# Fitting a minibinder to the anti-sigma F factor antagonist

How does a small helical protein grip a surface where greasy side chains lie among glycines and serines, with charged groups around the edge? Covering nonpolar surface is usually favorable, but burying polar atoms takes away their water. That is the problem posed by this site on our target, the anti-sigma F factor antagonist from Bacillota.

The target sequence is: MILKTERQGANLIVFIDGELDLETAPLFKETIEKKLNQYESVRHLILDLEKVSFIDSSGLGAILGRYKRLSGQGGKISAIKVSQPVKRIFELSGLLKVVKIYENRQQALDNK

Our starting binder, 70 residues long, is: SELRRILRMLVDLFRNADEDDDDVVDFAEFFYEYAKEEGLAEDPPWREALEAVEEFMERVRARREERERQ

Folding the sequences together gives this model.
């Protein structure tokens, strides 16, 4: 799994290449936690899932944990470029109640 | 069948999940409450997934009690 991040003001965009599962969830969690500790002004975490083909329960838990931290600070989490299989996993797991899906980065940035 | 496949994936993951993984524990609690709030607890495919969550949470409880004795 390869992670890249980009900060734009109060937005932190995370580009994920690979699967988000038991083996990769720790790196995902550590990377985002480090950035949030470094940039305390971040209120909107945007996950770019274009290159994510699969998310298991470990991945869903890691996403939920980041949501809980951000929502505690008045922030939010969004996902963009979500494949239909991954969107269905979000729908059936209930994560769509806490993760808002947009088609692209600009839409996510415009709807703070 | 897509619904059954995804719920089967969740059942398998909860049955094999690490009781010490706090993110998975949090997700299990979240999923349980979500299914109850949506009135899904009595639907057969959802029922099996919720039973897997209940079993997992019992293992979590037992693991926490064991650590408290150590």
């Amino acid at each position: 799994m390869i992670l890249k991040t980009e900060r734009q003001g109060a937005n932190l965009i995370v580009f994920i290449d690979g699967e988000l599962d038991l083996e990769t969830a720790p790196l995902f969690k550590e990377t985002i936690e480090k950035k949030l500790n470094q940039y305390e002004s971040v209120r909107h975490l945007i996950l770019d899932l274009e290159k994510v083909s699969f998310i298991d329960s470990s991945g869903l838990g890691a996403i939920l944990g980041r949501y809980k931290r951000l929502s505690g600070q008045g922030g939010k989490i969004s996902a963009i470029k979500v494949s239909q299989p991954v969107k269905r996993i979000f729908e059936l797991s209930g994560l769509l109640k806490v993760v808002k899906i947009y088609e692209n980065r600009q839409q996510a940035l415009d709807n703070k | 069948s897509e619904l059954r496949r995804i719920l089967r994936m969740l059942v398998d993951l909860f049955r094999n999940a690490d009781e010490d993984d706090d993110d998975v524990v949090d997700f299990a609690e979240f999923f349980y409450e979500y299914a109850k709030e949506e009135g899904l607890a009595e639907d057969p495919p959802w029922r099996e997934a919720l039973e897997a969550v209940e079993e997992f949470m019992e293992r979590v409880r037992a693991r926490r009690e064991e650590r408290e004795r150590q």

All structures here are computed, and the effect of each swap is inferred from how a prediction model scores the interface, with nothing measured. Each round changes the working design, meaning the best one so far.

## Round 1: F27T

F27T, in the binder's second helix, is predicted to be harmful. Phe27 lies against the target's Ser57, Leu60, Gly61, Ser93 and Leu95, whereas with threonine the model cannot place the binder reliably. Glycine leaves room for a large neighbor, and threonine is probably too short and polar to fill it.

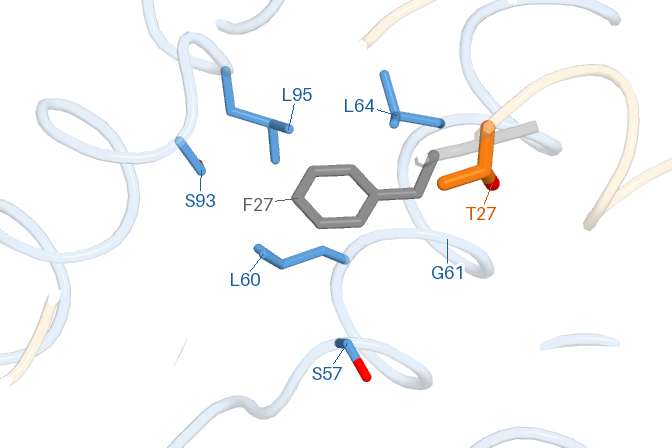
F27T is shown with the old side chain in gray, the new one in orange and target residues, including Leu60, Gly61 and Leu95, in blue. Only one of the repeated predictions is pictured each time, with dashes for its possible hydrogen bonds; the text follows the consensus of the predictions, so the two can differ.

## Round 2: F27L

F27L is predicted to be tolerated, though it brings no gain and we do not keep it. Leucine still reaches the target's Leu60 and Gly61 and adds Leu64, while giving up Ser57, Ser93 and Leu95. In this design, a sizeable nonpolar side chain seems to be enough.

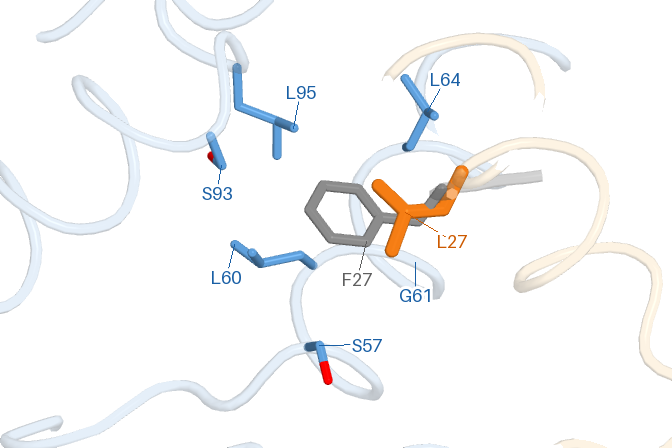
F27L appears among target residues Ser57, Leu60, Gly61, Leu64, Ser93 and Leu95.

## Round 3: E2K

Reversing a charge in the first helix with E2K is predicted to be harmless. The binder's Glu2 forms a salt bridge with the target's Arg88, while lysine finds no lasting partner. The bridge apparently contributes little, as is common for ion pairs exposed to water.

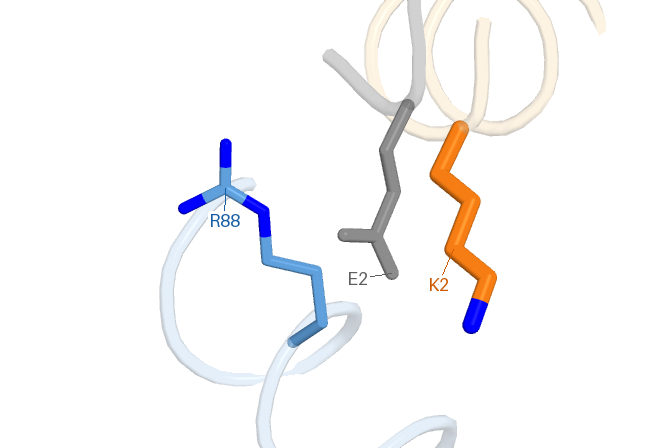
E2K is shown beside the target's Arg88.

## Round 4: D23N

D23N, in the second helix, leaves the score about level. Asparagine gives up the aspartate's salt bridges to the target's Lys29 and Arg66, stays against Gly61 and Ala62, and adds Ser58. The binder's Asp21 also gains a hydrogen bond to that serine, which may offset the loss.

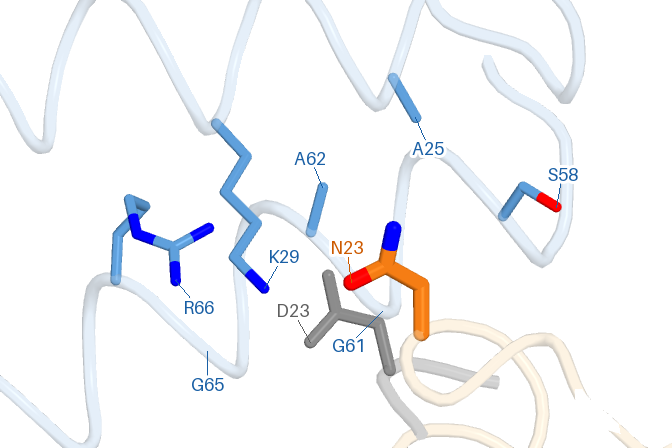
D23N is shown with target residues including Lys29, Ser58, Gly61, Ala62 and Arg66.

## Round 5: Y34T

Y34T, further along the second helix, is expected to hurt. Tyr34 rests on the target's Ser93, Gly94 and Lys97 and hydrogen-bonds to the backbone of Glu91. Threonine yields no trustworthy arrangement of the complex. Since the ring and its distant hydroxyl go together, this swap cannot tell us which matters.

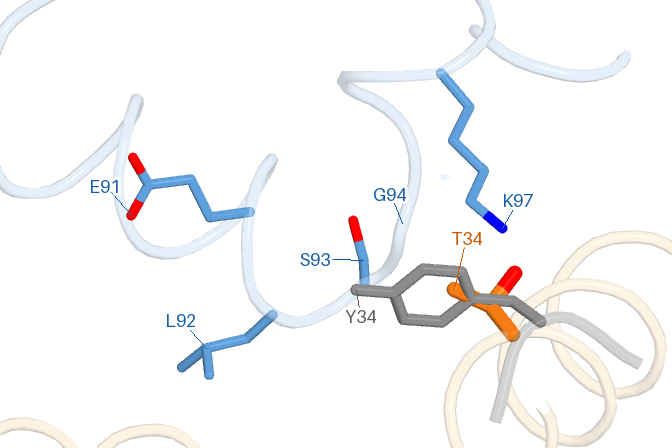
Y34T appears beside target residues Glu91, Ser93, Gly94 and Lys97.

## Round 6: E2Y

E2Y is predicted to make little difference. Tyrosine trades the salt bridge for packing against the target's Pro85 and Arg88, which again suggests a permissive position. The binder keeps Glu2.

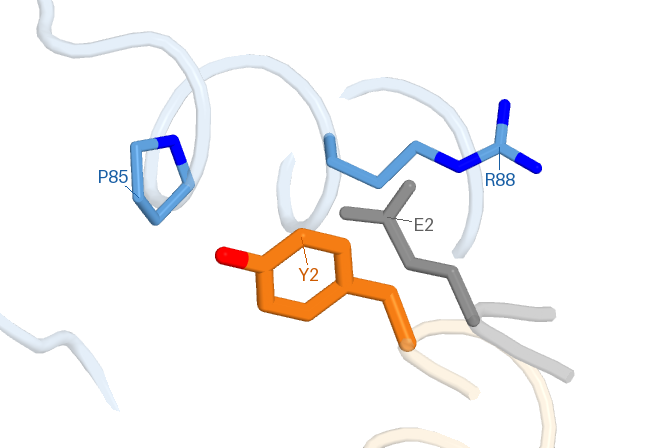
E2Y is shown with the target's Pro85 and Arg88.

## Round 7: F30V

F30V is predicted to be severely damaging. From the middle of the second helix, Phe30 covers the target's Leu64, Gly94, Leu95 and Val98. With valine, the binder's placement becomes uncertain. Being hydrophobic seems insufficient here, perhaps because a short, branched side chain cannot span the patch.

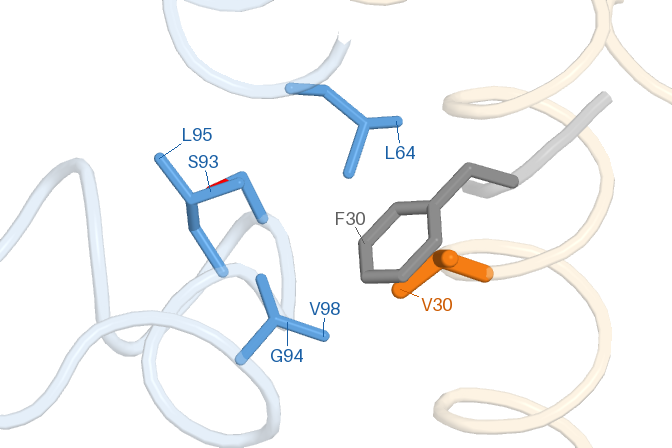
F30V faces target residues Leu64, Gly94, Leu95 and Val98.

## Round 8: I6L

In the first helix, I6L is predicted to be tolerated. Isoleucine touches the target's Arg88, Ile89 and Leu92, while leucine shifts to Leu92 and Ser93. Either shape appears to supply adequate nonpolar cover, and the binder's Ile6 stays.

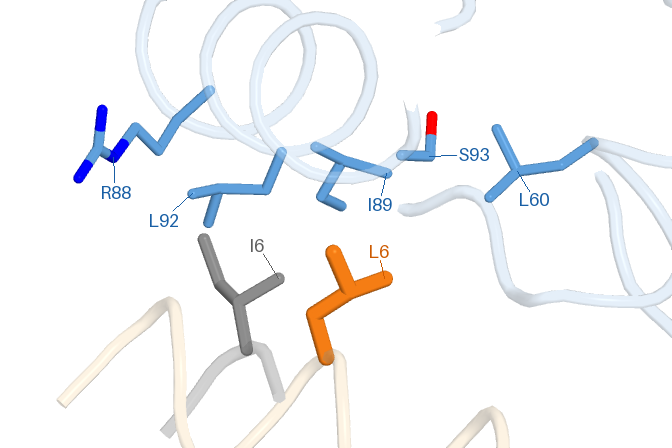
I6L is shown near target residues Arg88, Ile89, Leu92 and Ser93.

## Round 9: Y34L

Y34L is inferior by the score. Where tyrosine lies along the target's Ser93, Gly94 and Lys97, leucine leaves the model unsure how the proteins meet. A branched side chain may be a poor substitute for a flat ring over this stretch of backbone.

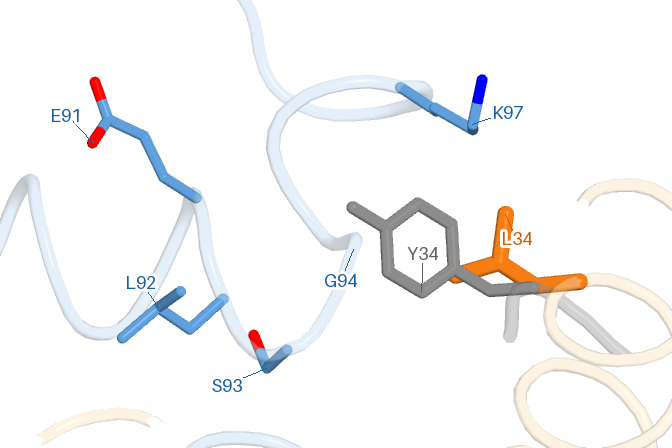
Y34L appears with target residues Glu91, Ser93, Gly94 and Lys97.

## Round 10: F30H

F30H is predicted to be harmless, without improving on the working design. Histidine retains the target's Leu64 and Gly94, loses Leu95 and Val98, and adds a hydrogen bond to the Gly94 backbone. Set beside valine, this suggests that a ring's shape and reach count for more than greasiness alone.

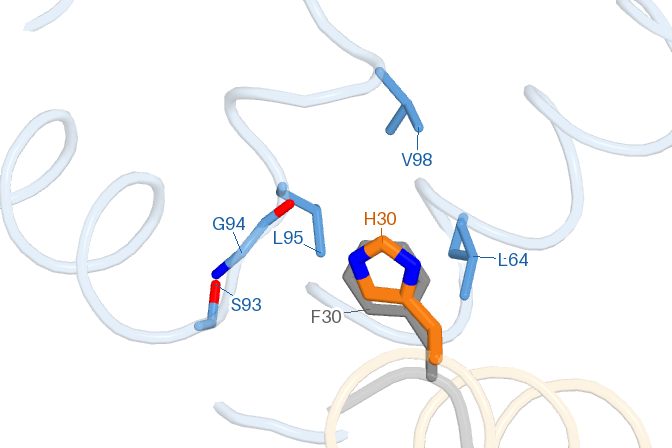
F30H is shown against target residues Leu64, Gly94, Leu95 and Val98.

## Round 11: F30D

F30D is expected to hurt badly. The phenylalanine's packing around the target's Leu64 and Leu95 gives way to a complex the model cannot settle. Aspartate lacks the ring that phenylalanine and histidine share, and burying its charge on this patch would probably be costly.

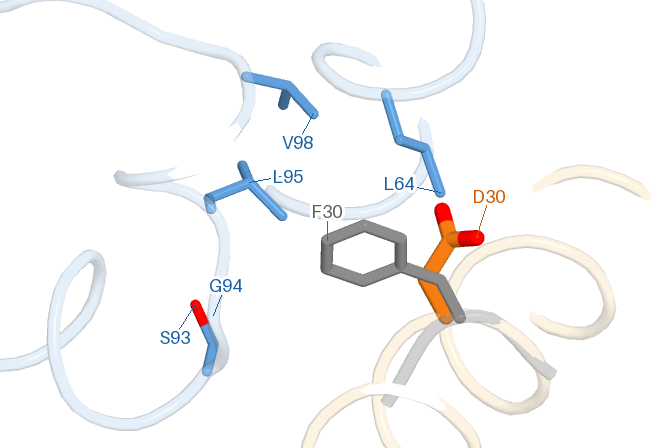
F30D is laid onto the earlier design's pose, beside target residues Leu64, Gly94, Leu95 and Val98.

## Round 12: Y34P

Y34P is predicted to be very harmful. The tyrosine that covers the target's Gly94 and its neighbors is gone, and no dependable docking emerges. Proline also lacks the backbone NH that a helix needs, which may explain why it fares worse than threonine or leucine. Our working design is still the starting sequence.

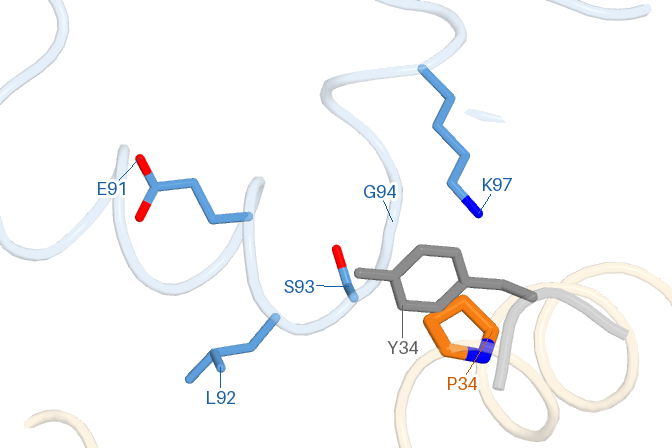
Y34P is shown near target residues Glu91, Ser93, Gly94 and Lys97.

## Round 13: L13T

L13T, in the first helix, is predicted to be highly advantageous, and we carry it forward. Threonine touches the same target residues as leucine, Asp56 and Ser57, but now the binder's Leu10 and Phe14 also reach that serine. A smaller, more polar side chain plausibly suits this polar spot and lets the helix settle closer.

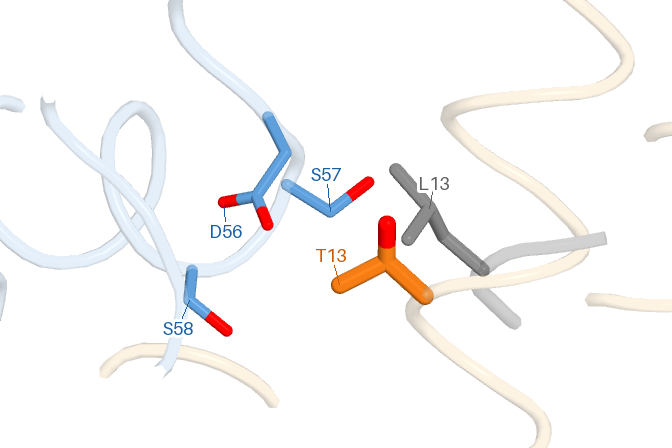
L13T appears beside target residues Asp56, Ser57 and Ser58.

## Round 14: L10K

Against the new working design, L10K in the first helix is predicted to be damaging. Leu10 packs against the target's Ser57, whereas lysine meets Ser93 and hydrogen-bonds to it. Meanwhile, the binder's Met9 and Phe14 lose touch with the target's Ile89 and Ser57, respectively. The new bond apparently does not repay the lost packing.

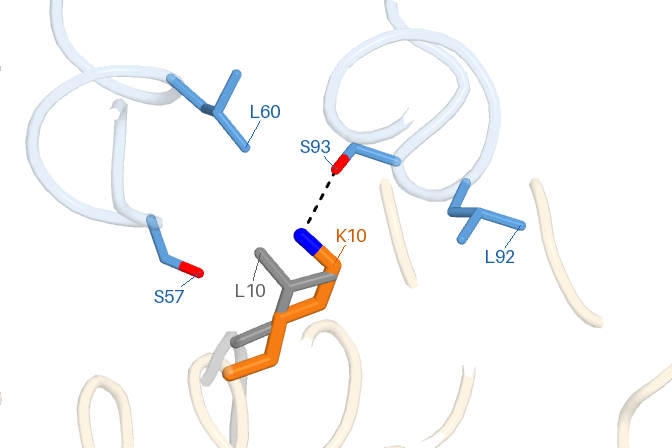
L10K is shown with target residues Ser57, Leu60, Leu92 and Ser93.

## Round 15: Y34F

Y34F is predicted to be tolerated. The hydrogen bond to the target's Glu91 backbone disappears, but the ring still covers Ser93, Gly94 and Lys97. Together with threonine, leucine and proline, this points to the ring as the important part. With nothing gained, the binder keeps Tyr34.

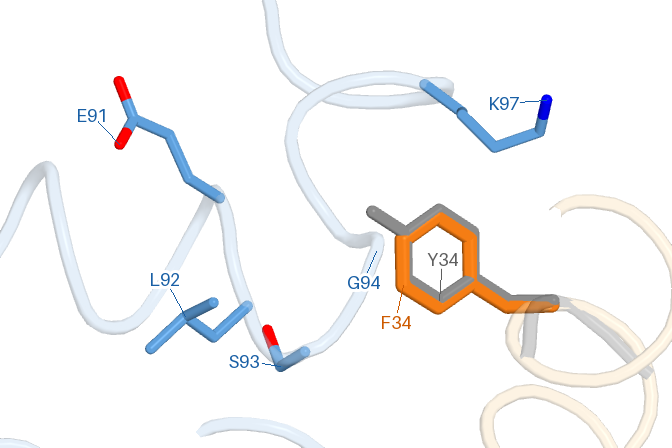
Y34F lies beside target residues Glu91, Ser93, Gly94 and Lys97.

## Round 16: F27L

With Thr13 in the binder, F27L is far inferior by the score. Leucine keeps the target's Ser57, Leu60 and Gly61 and adds Leu64, but loses Ser93 and Leu95. The binder's Met9 also leaves the target's Ile89, and its Phe14 leaves the target's Ser57. This same swap is neutral in the starting design, so the improved fit of the first helix may depend on the full ring.

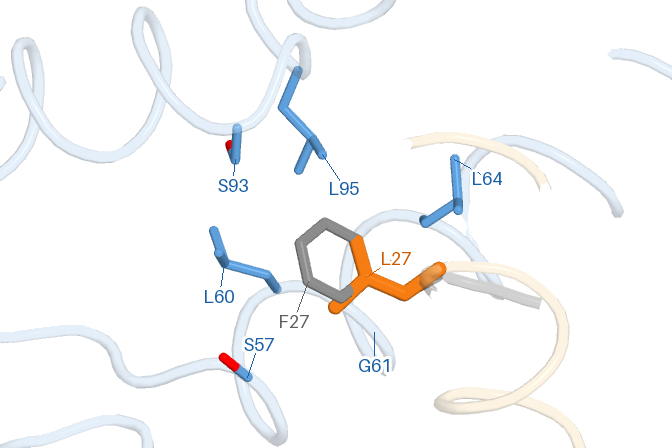
F27L is shown with target residues Ser57, Leu60, Gly61, Leu64, Ser93 and Leu95.

## Round 17: E2D

E2D is expected neither to help nor to hurt. The shorter aspartate loses the salt bridge and only grazes the target's Arg88 and Leu92. As with lysine and tyrosine, the bridge looks dispensable.

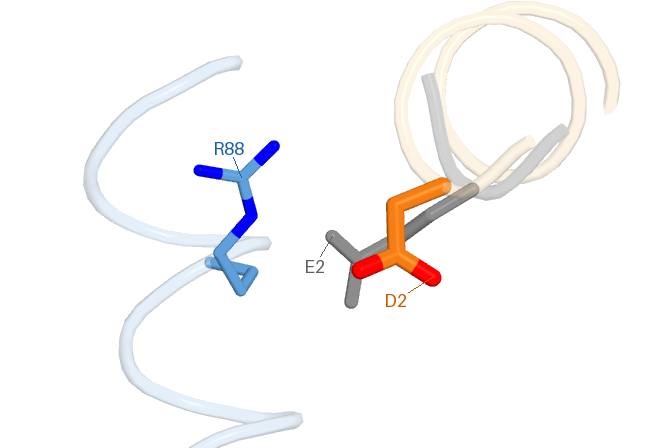
E2D appears next to the target's Arg88.

## Round 18: V53I

V53I, in the third helix, is predicted to be helpful and joins L13T in the working design. Neither valine nor isoleucine makes lasting contact with the target, so contacts do not explain the gain. Better packing within the binder is one possibility.

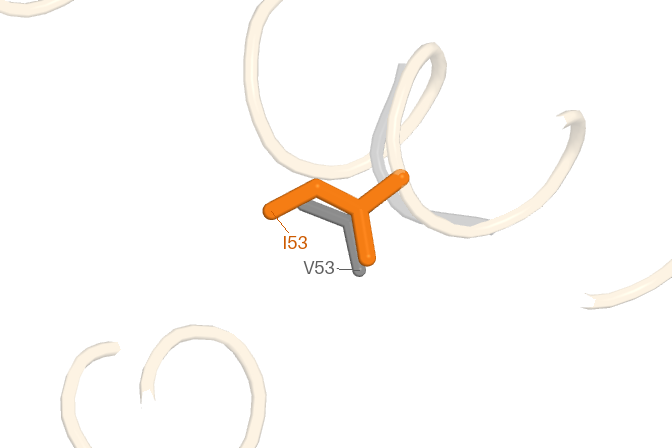
V53I is shown with no target residue near enough to be drawn.

## Round 19: F27L

In the binder carrying Thr13 and Ile53, F27L is predicted to be strongly damaging. Leucine holds the target's Ser57, Leu60 and Gly61 but again misses Ser93 and Leu95. The binder's Ile6 and Met9 lose the target's Arg88 and Ile89, respectively.

Polar contacts do appear: a hydrogen bond from binder Thr13 to target Ser57, and a salt bridge from binder Glu38 to target Lys97. They seem unable to replace the packing, and the binder keeps Phe27.

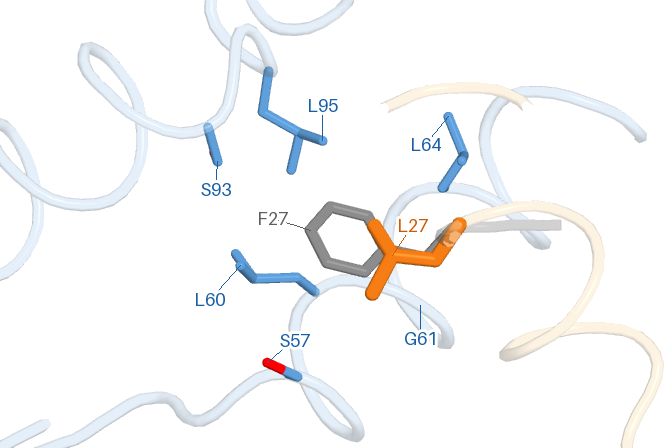
F27L sits among target residues Ser57, Leu60, Gly61, Leu64, Ser93 and Leu95.

## The resulting design: L13T/V53I

The best design overall carries L13T/V53I and is far superior to the start by the score, with a confidently predicted interface.

Its sequence is: SELRRILRMLVDTFRNADEDDDDVVDFAEFFYEYAKEEGLAEDPPWREALEAIEEFMERVRARREERERQ

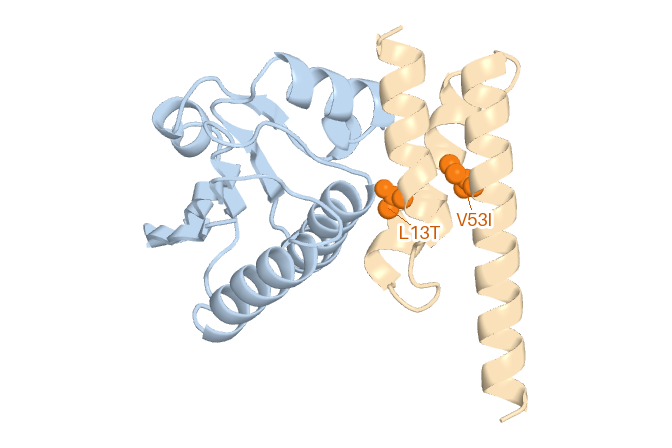
The whole final complex shows the target in pale blue and the binder in pale orange, with the L13T/V53I side chains as orange spheres.

## What this target wants from a binder

The predictions favor a row of rings on the binder's second helix, each lying over a target glycine and its neighbors. Position 27, over the target's Gly61, does best with phenylalanine, since leucine passes only before Thr13 is present. Position 30, by the target's Leu64 and Gly94, accepts phenylalanine or histidine. Position 34, by the target's Gly94 and Lys97, accepts tyrosine or phenylalanine.

On the first helix, they favor threonine over leucine at position 13, facing the target's Asp56 and Ser57, with leucine at 10 and either isoleucine or leucine at 6. Away from the interface, isoleucine is preferred to valine at binder position 53. The salt bridges made by the binder's Glu2 and Asp23 each appear optional.

The predictions argue against replacing the rings with short side chains, and against aspartate at 30, proline at 34 or lysine at 10. They also caution against assuming that a new hydrogen bond will pay for lost packing, or that a swap tolerated in one design will remain harmless in the next.